Binder changes against bacterial ribosomal protein uL22

The binder covers a surface of the large ribosomal subunit protein uL22 where a helix runs beside an exposed strand edge, with several arginines nearby. Every structure here is a prediction, and all statements about binding are inferred from those structures, never measured.

Target: MQARAVARYVRTSPRKMRRVVDMVRGEPVQKALNILSFMSQTASIPVIKTIQSASANAINIAGPNLHIEDLYVKEAYVNQGPTLRRFRPRAMGRASRIRKRTSHLTIVVADRQA

Starting minibinder, 85 residues: GYEKKLKKAYKRLLKKAKKLAKKYGINPKYLVNLVKIAVELAQSVDVELEVEKLPPNKKGKKRYKMKFVAVRDGDPLQLETEAEN

A model of the two together, with the target as the first chain:
Amino acid sequence: MQARAVARYVRTSPRKMRRVVDMVRGEPVQKALNILSFMSQTASIPVIKTIQSASANAINIAGPNLHIEDLYVKEAYVNQGPTLRRFRPRAMGRASRIRKRTSHLTIVVADRQA
Amino acid sequence: GYEKKLKKAYKRLLKKAKKLAKKYGINPKYLVNLVKIAVELAQSVDVELEVEKLPPNKKGKKRYKMKFVAVRDGDPLQLETEAEN
């Protein structure tokens, strides 16, 4: 059994998100969520939510015989999304244009018997 | 006020989720949970929920693709999930 969740257009650069994702790839879901919960990086939040989404879907489909303790992060990867163009009208006598990188985050969770 | 507006929008979103869950035979608690996750990820209650019924798997079991789309200041965010038994 496995389940997949994809978060697209996440407002975090792919480089920042990959650092977070690399720390939890292959880990049991509960351990992954624990690791992420203690990270200071804001990029951990989208990863937490996407893992939670995939896990909820797996448990719902498999029924009462599958618990979150049975799941691990089978796949976790980041693709580059579009760069959003933002003009930040600040202020201190300079016009600046900021680029907001986005990411497409994919998480696959599975039980070990899959 | 602003707080009342957020509560009203969230309540409407949850009602839509329960209605769709009944329509497709999905556990309403599960779909409500996914809506909550999507709202937290988007940091917005302006979320559209779409449910797409996929062809049954090899065992004849139903499959669904659920898509949550939010737009904040013209920037999209999507959460998409699917599973098969």

The binder's second helix lies against the target helix from P46 to N60, and its third strand pairs with target R4, V6 and R8. Each mutant is built on and compared with the incumbent, the best design so far. Changed residues are always the binder's, and the partners they touch are the target's.

The first mutant carries Y30->F and L34->W in the helix. Y30 rests on target A56, N57 and N60 and hydrogen-bonds to N57, while L34 rests on S53. With these changes, the binder may well bind much more avidly, and this becomes the incumbent. F30 keeps the packing without the hydroxyl, and W34 adds a hydrogen bond to S53. The indole probably suits a small polar partner, though either change could be responsible.

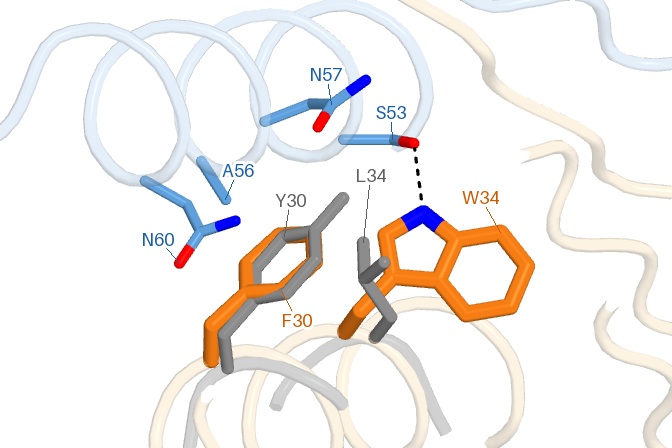
Y30->F and L34->W by target S53, A56, N57 and N60, with old side chains gray, new ones orange and target residues blue. Dashes in these pictures mark polar contacts in a single prediction; the discussion ignores those that don't recur across predictions.

Q78->Y and T81->F alter the strand. Q78 pairs with the target R8 backbone and leans on Y9; T81 touches A5 and hydrogen-bonds to N57 and the R4 backbone. Should both be made, predicted recognition will deteriorate sharply. No reliable pose emerges, perhaps because a ring crowds position 81.

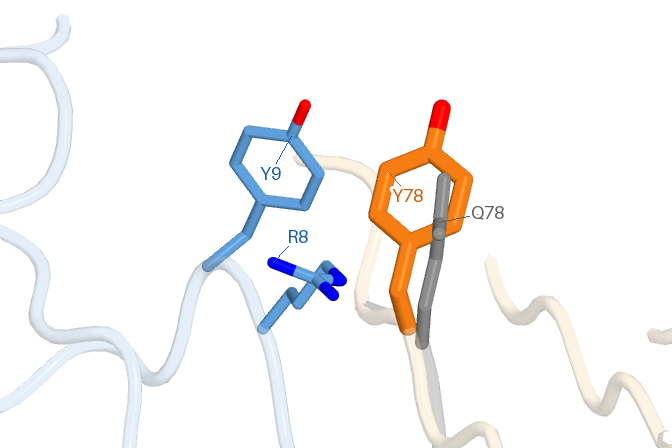
Q78->Y, overlaid on the earlier pose, by target R8 and Y9.

F30->A removes the ring on target A56, N57 and N60, and loop change D73->N replaces a residue grazing R86. Note on this pair: predicted binding goes far down. A30 reaches only N60, N73 has no steady partner, and binder T81 loses its bond to N57. Despite new contacts elsewhere, uncovering the target helix is the likely cost.

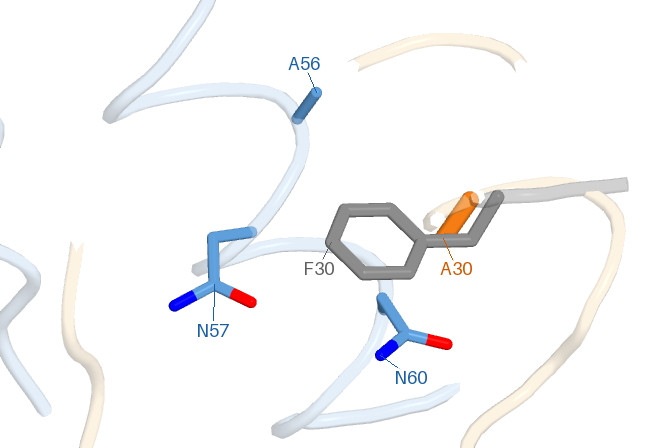
F30->A by target A56, N57 and N60.

Next come L41->Q, where helix leucine sits against target P46 and K49, and E82->L, where strand glutamate skims R4 and N57. With these, modelled binding weakens greatly. The complex has no trustworthy arrangement, so the cause is unresolved.

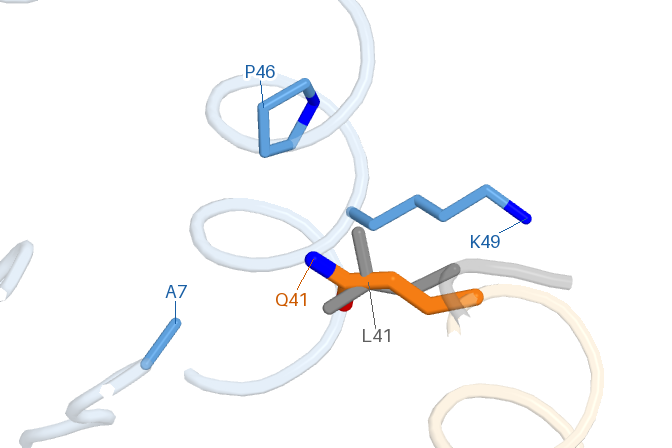
L41->Q by target A7, P46 and K49.

L77->Y replaces the strand leucine on target V10, and T81->H the threonine by R4, A5 and N57. So changed, the binder may well bind far less avidly. It finds no dependable placement; bulk at 81 is again a suspect, as is the tyrosine.

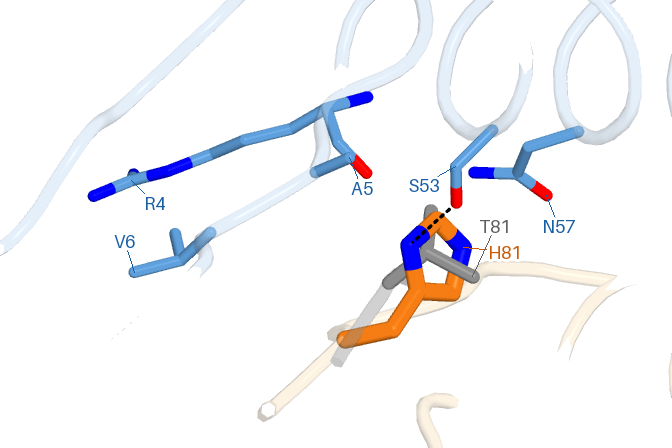
T81->H by target R4, A5, V6, S53 and N57.

N33->E in the helix and A83->T in the strand replace residues that just brush target A56 and N57, respectively. Should they be made, recognition is expected to improve, and this mutant takes over as incumbent. E33 stays marginal, whereas T83 hydrogen-bonds to N57 and N60. A short hydroxyl side chain meeting these amides is the likelier source of the gain.

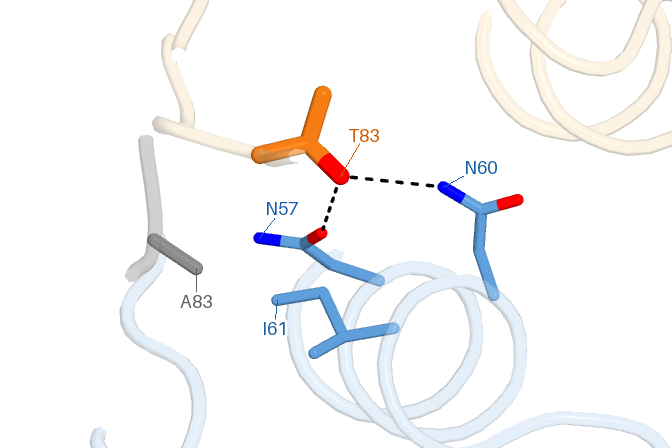
A83->T, with the old binder overlaid on the new pose, by target N57, N60 and I61.

Q78->E acidifies the residue beside target R8 and Y9, and T83->A removes the hydroxyl bonded to N57 and N60. Note on these changes: computed binding goes down. E78 keeps its contacts and forms a salt bridge with R8, while A83 only packs against A3, N57 and I61. The bridge apparently cannot offset the lost hydrogen bonds or the binder's lost L77 contact with V10.

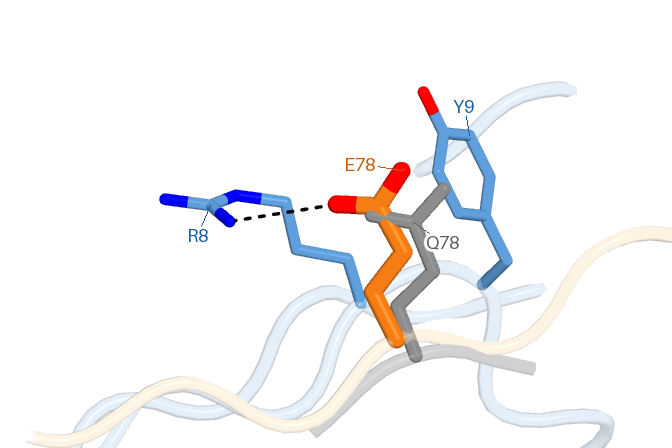
Q78->E by target R8 and Y9.

P76->A replaces the proline against target Y9 and L84, and E82->M a residue whose backbone bonds to N57. With both, predicted binding weakens severely. No convincing pose remains. Proline may hold the start of the strand in shape, but its effect is not isolated.

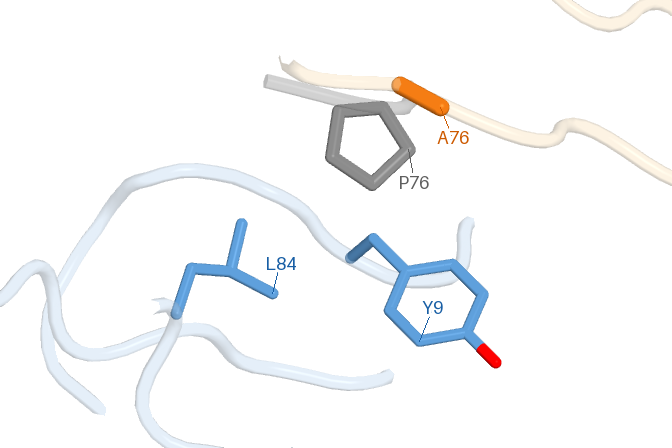
P76->A by target Y9 and L84.

P76->N and L77->Y change the neighbours resting on target Y9, L84 and V10. With them, the binder may well bind much less avidly. Y77 still meets V10, but N76 hardly reaches Y9 and binder L79 leaves S53, suggesting a poorly seated strand.

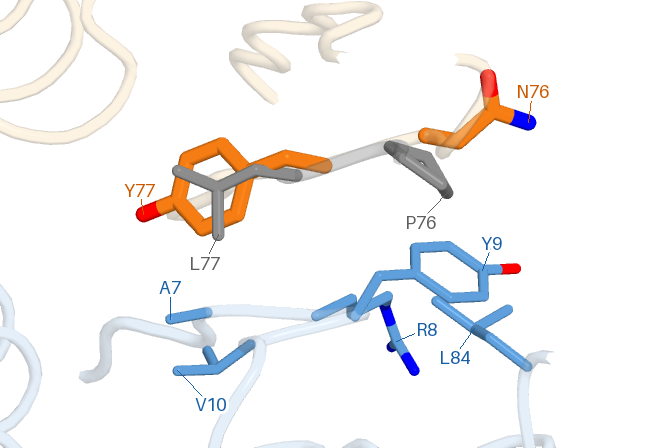
P76->N and L77->Y by target A7, R8, Y9, V10 and L84.

E33->L changes a residue at the fringe of target A56, and L77->F the one on V10. Should both be made, modelled recognition will deteriorate markedly. L33 remains peripheral, F77 only skims A7 through V10, and binder L79 again leaves S53. A rigid ring seems to fit here less well than leucine.

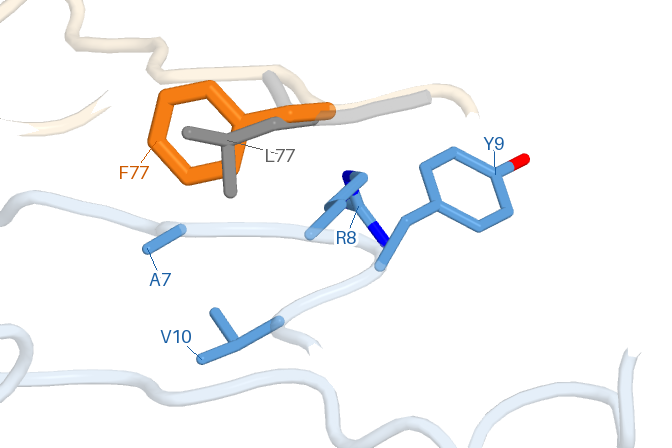
L77->F by target A7, R8, Y9 and V10.

L41->Q, facing target P46 and K49, now comes with T81->V, where threonine touches A5 and bonds to R4 and N57. Note on this combination: predicted binding goes up, giving a new incumbent. Q41 keeps leucine's partners, which casts suspicion on E82->L in the earlier pairing. V81 gives up the hydrogen bonds but stays on A5, and binder Q78 gains packing on R8. Valine keeps threonine's strand-friendly branching and may better suit an apolar neighbour, though the credit cannot be divided.

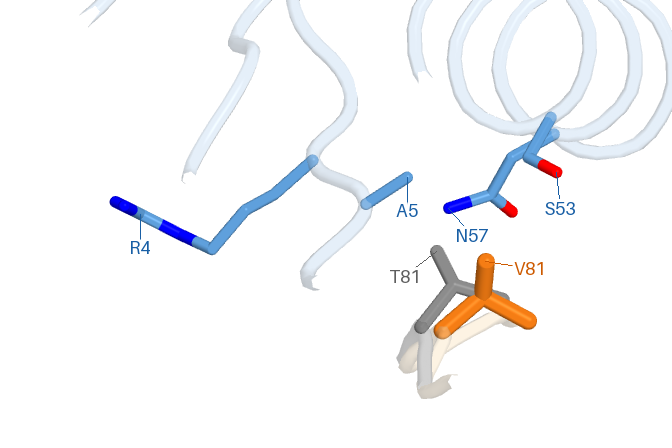
T81->V by target R4, A5, S53 and N57.

D73->G changes the loop residue grazing target R86, and T83->N the threonine bonded to N57 and N60. With these, computed binding weakens drastically. No pose is credible. Glycine may loosen the loop, and asparagine favors strands less than threonine does.

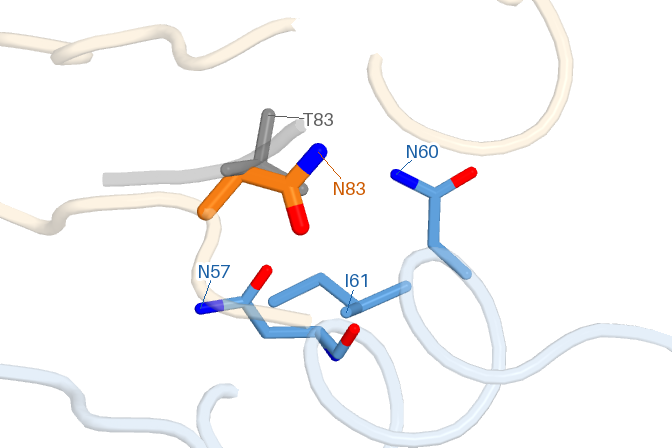
T83->N, overlaid on the earlier pose, by target N57, N60 and I61.

V81->N replaces the valine on target A5, and T83->A again deletes the hydroxyl by N57 and N60. This binder may well bind far less avidly. N81 leaves A5 to hydrogen-bond with S53 and N57, A83 scarcely touches N57, and binder Q41 loses P46. New polar bonds seem a poor exchange for the original fit.

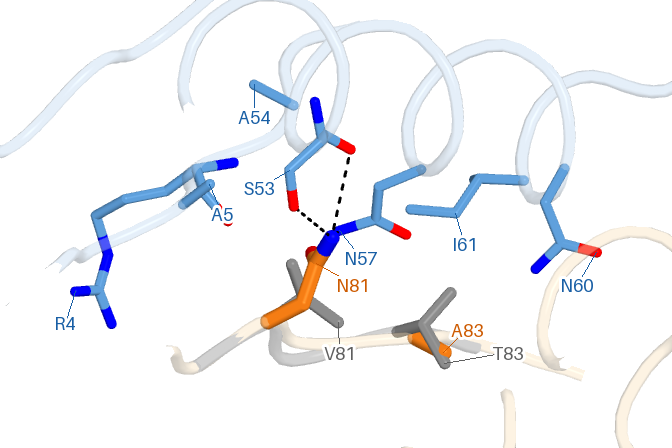
V81->N and T83->A by target R4, A5, S53, A54, N57, N60 and I61.

W34->N removes the indole bonded to target S53, and Q78->L the amide lying on R8 and Y9. Should both be made, recognition is predicted to deteriorate steeply. The binder has no reliable placement, plausibly because asparagine cannot fill tryptophan's space.

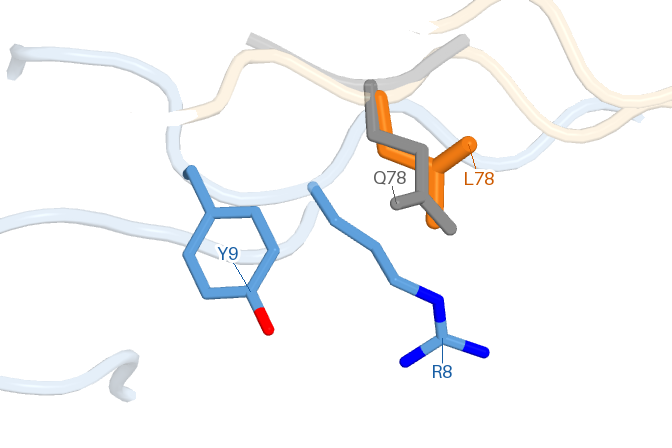
Q78->L by target R8 and Y9.

Q78->E, beside target R8 and Y9, is now paired with V81->T, at the contact with A5. Note on the pair: modelled binding goes down. T81 regains its bonds to R4 and N57. E78 keeps backbone pairing and Y9, but neither packs on R8 nor forms a salt bridge. Both mutants containing E78 fall behind, so a nearby arginine does not guarantee that an acid helps.

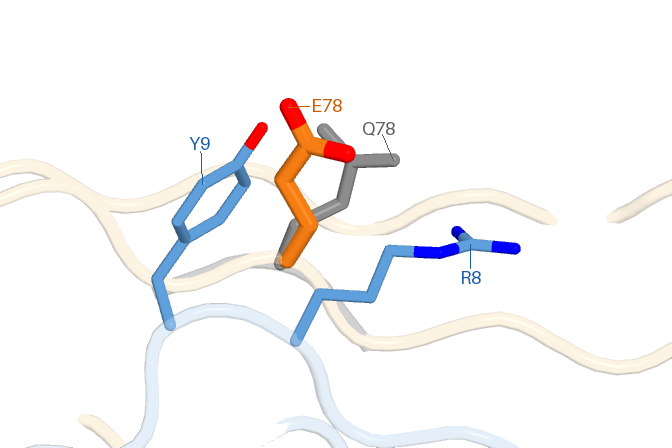
Q78->E by target R8 and Y9.

D75->K reverses the charge that forms salt bridges with target R11 and R86, and E82->A shortens the residue whose backbone bonds to N57. With these, predicted binding weakens greatly. No dependable pose is found. Repulsion between lysine and the arginines is a natural explanation, though A82 may contribute.

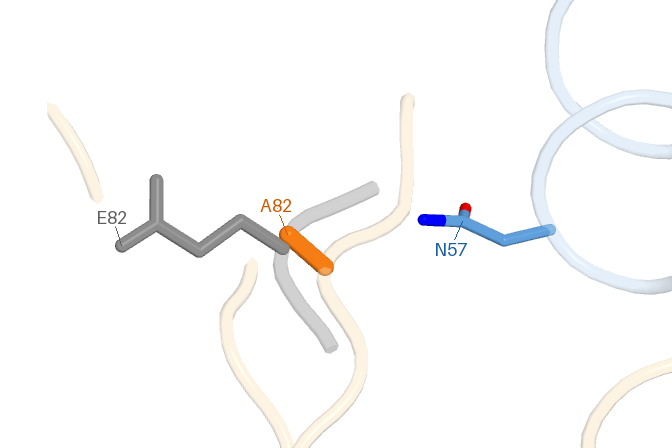
E82->A, overlaid on the earlier pose, by target N57.

P76->A, at the contact with target Y9, is combined with E82->Y, at the backbone bond to N57. With them, the binder may well bind much less avidly. Its placement is again uncertain, and either change could be the cause.

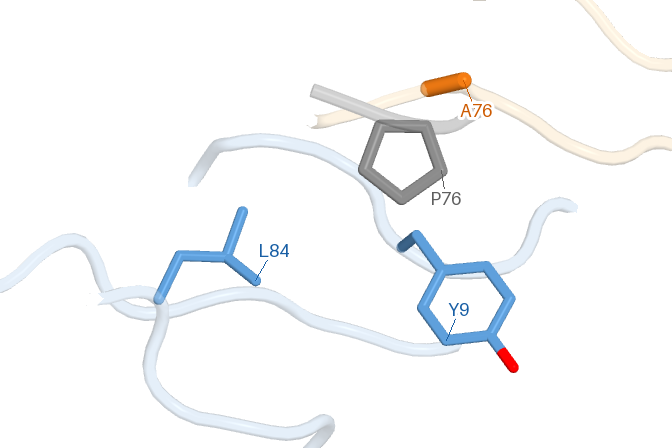
P76->A, overlaid on the earlier pose, by target Y9 and L84.

P76->F and L77->Q replace the residues on target Y9 and V10. Should they be made, computed recognition will deteriorate strongly. F76 still meets Y9, but Q77 leaves V10 and merely brushes R8 and Y9, and binder Q41 loses P46. A polar amide is probably a poor partner for valine.

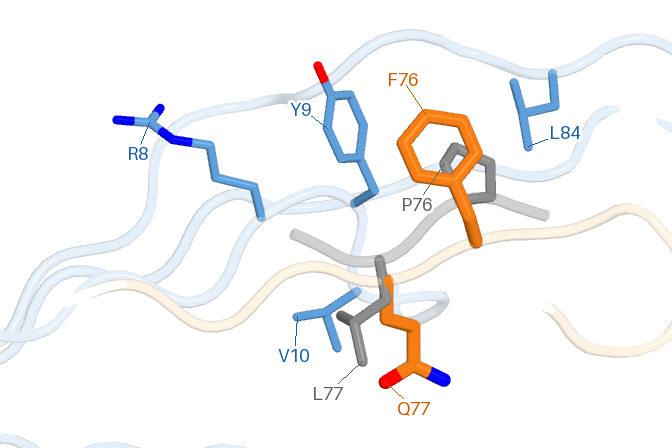
P76->F and L77->Q by target R8, Y9, V10 and L84.

The best design carries Y30->F, N33->E, L34->W, L41->Q, T81->V and A83->T. It is predicted to bind far better than the start, with a confidently modelled interface.

Final sequence: GYEKKLKKAYKRLLKKAKKLAKKYGINPKFLVEWVKIAVEQAQSVDVELEVEKLPPNKKGKKRYKMKFVAVRDGDPLQLEVETEN

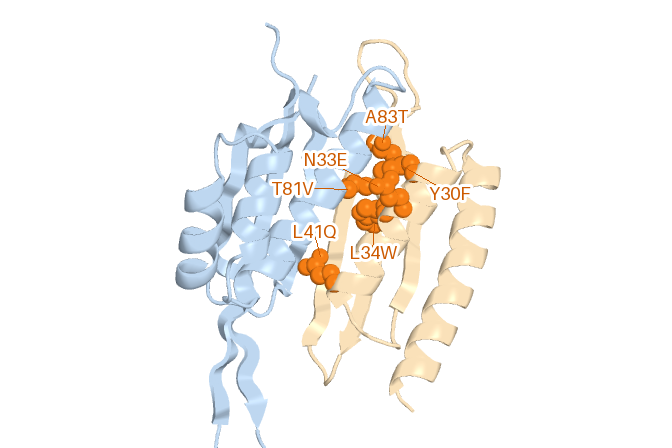
The final complex, with the target pale blue, the binder pale orange and side chains that differ from the start as orange spheres.

Against the target helix, the predictions favor aromatics at binder positions 30 and 34: phenylalanine over A56, N57 and N60, and tryptophan bonded to S53. Binder I37, E40 and Q41 gather around target K49, with E40 supplying the opposite charge.

Along the strand, they favor backbone pairing with target V6 and R8, an acid at 75 for R11 and R86, proline at 76 on Y9, leucine at 77 on V10, and glutamine at 78. Small branched residues suit 81 and 83: valine against A5, and threonine bonded to N57 and N60.

They disfavor rings at 77 or 81, shrinking the helix aromatics, positive charge at 75, and replacing P76 or T83. Every mutant lacking E82 also fares badly, which its backbone contact does not explain. Since all changes come in pairs, these preferences for single positions remain inferences.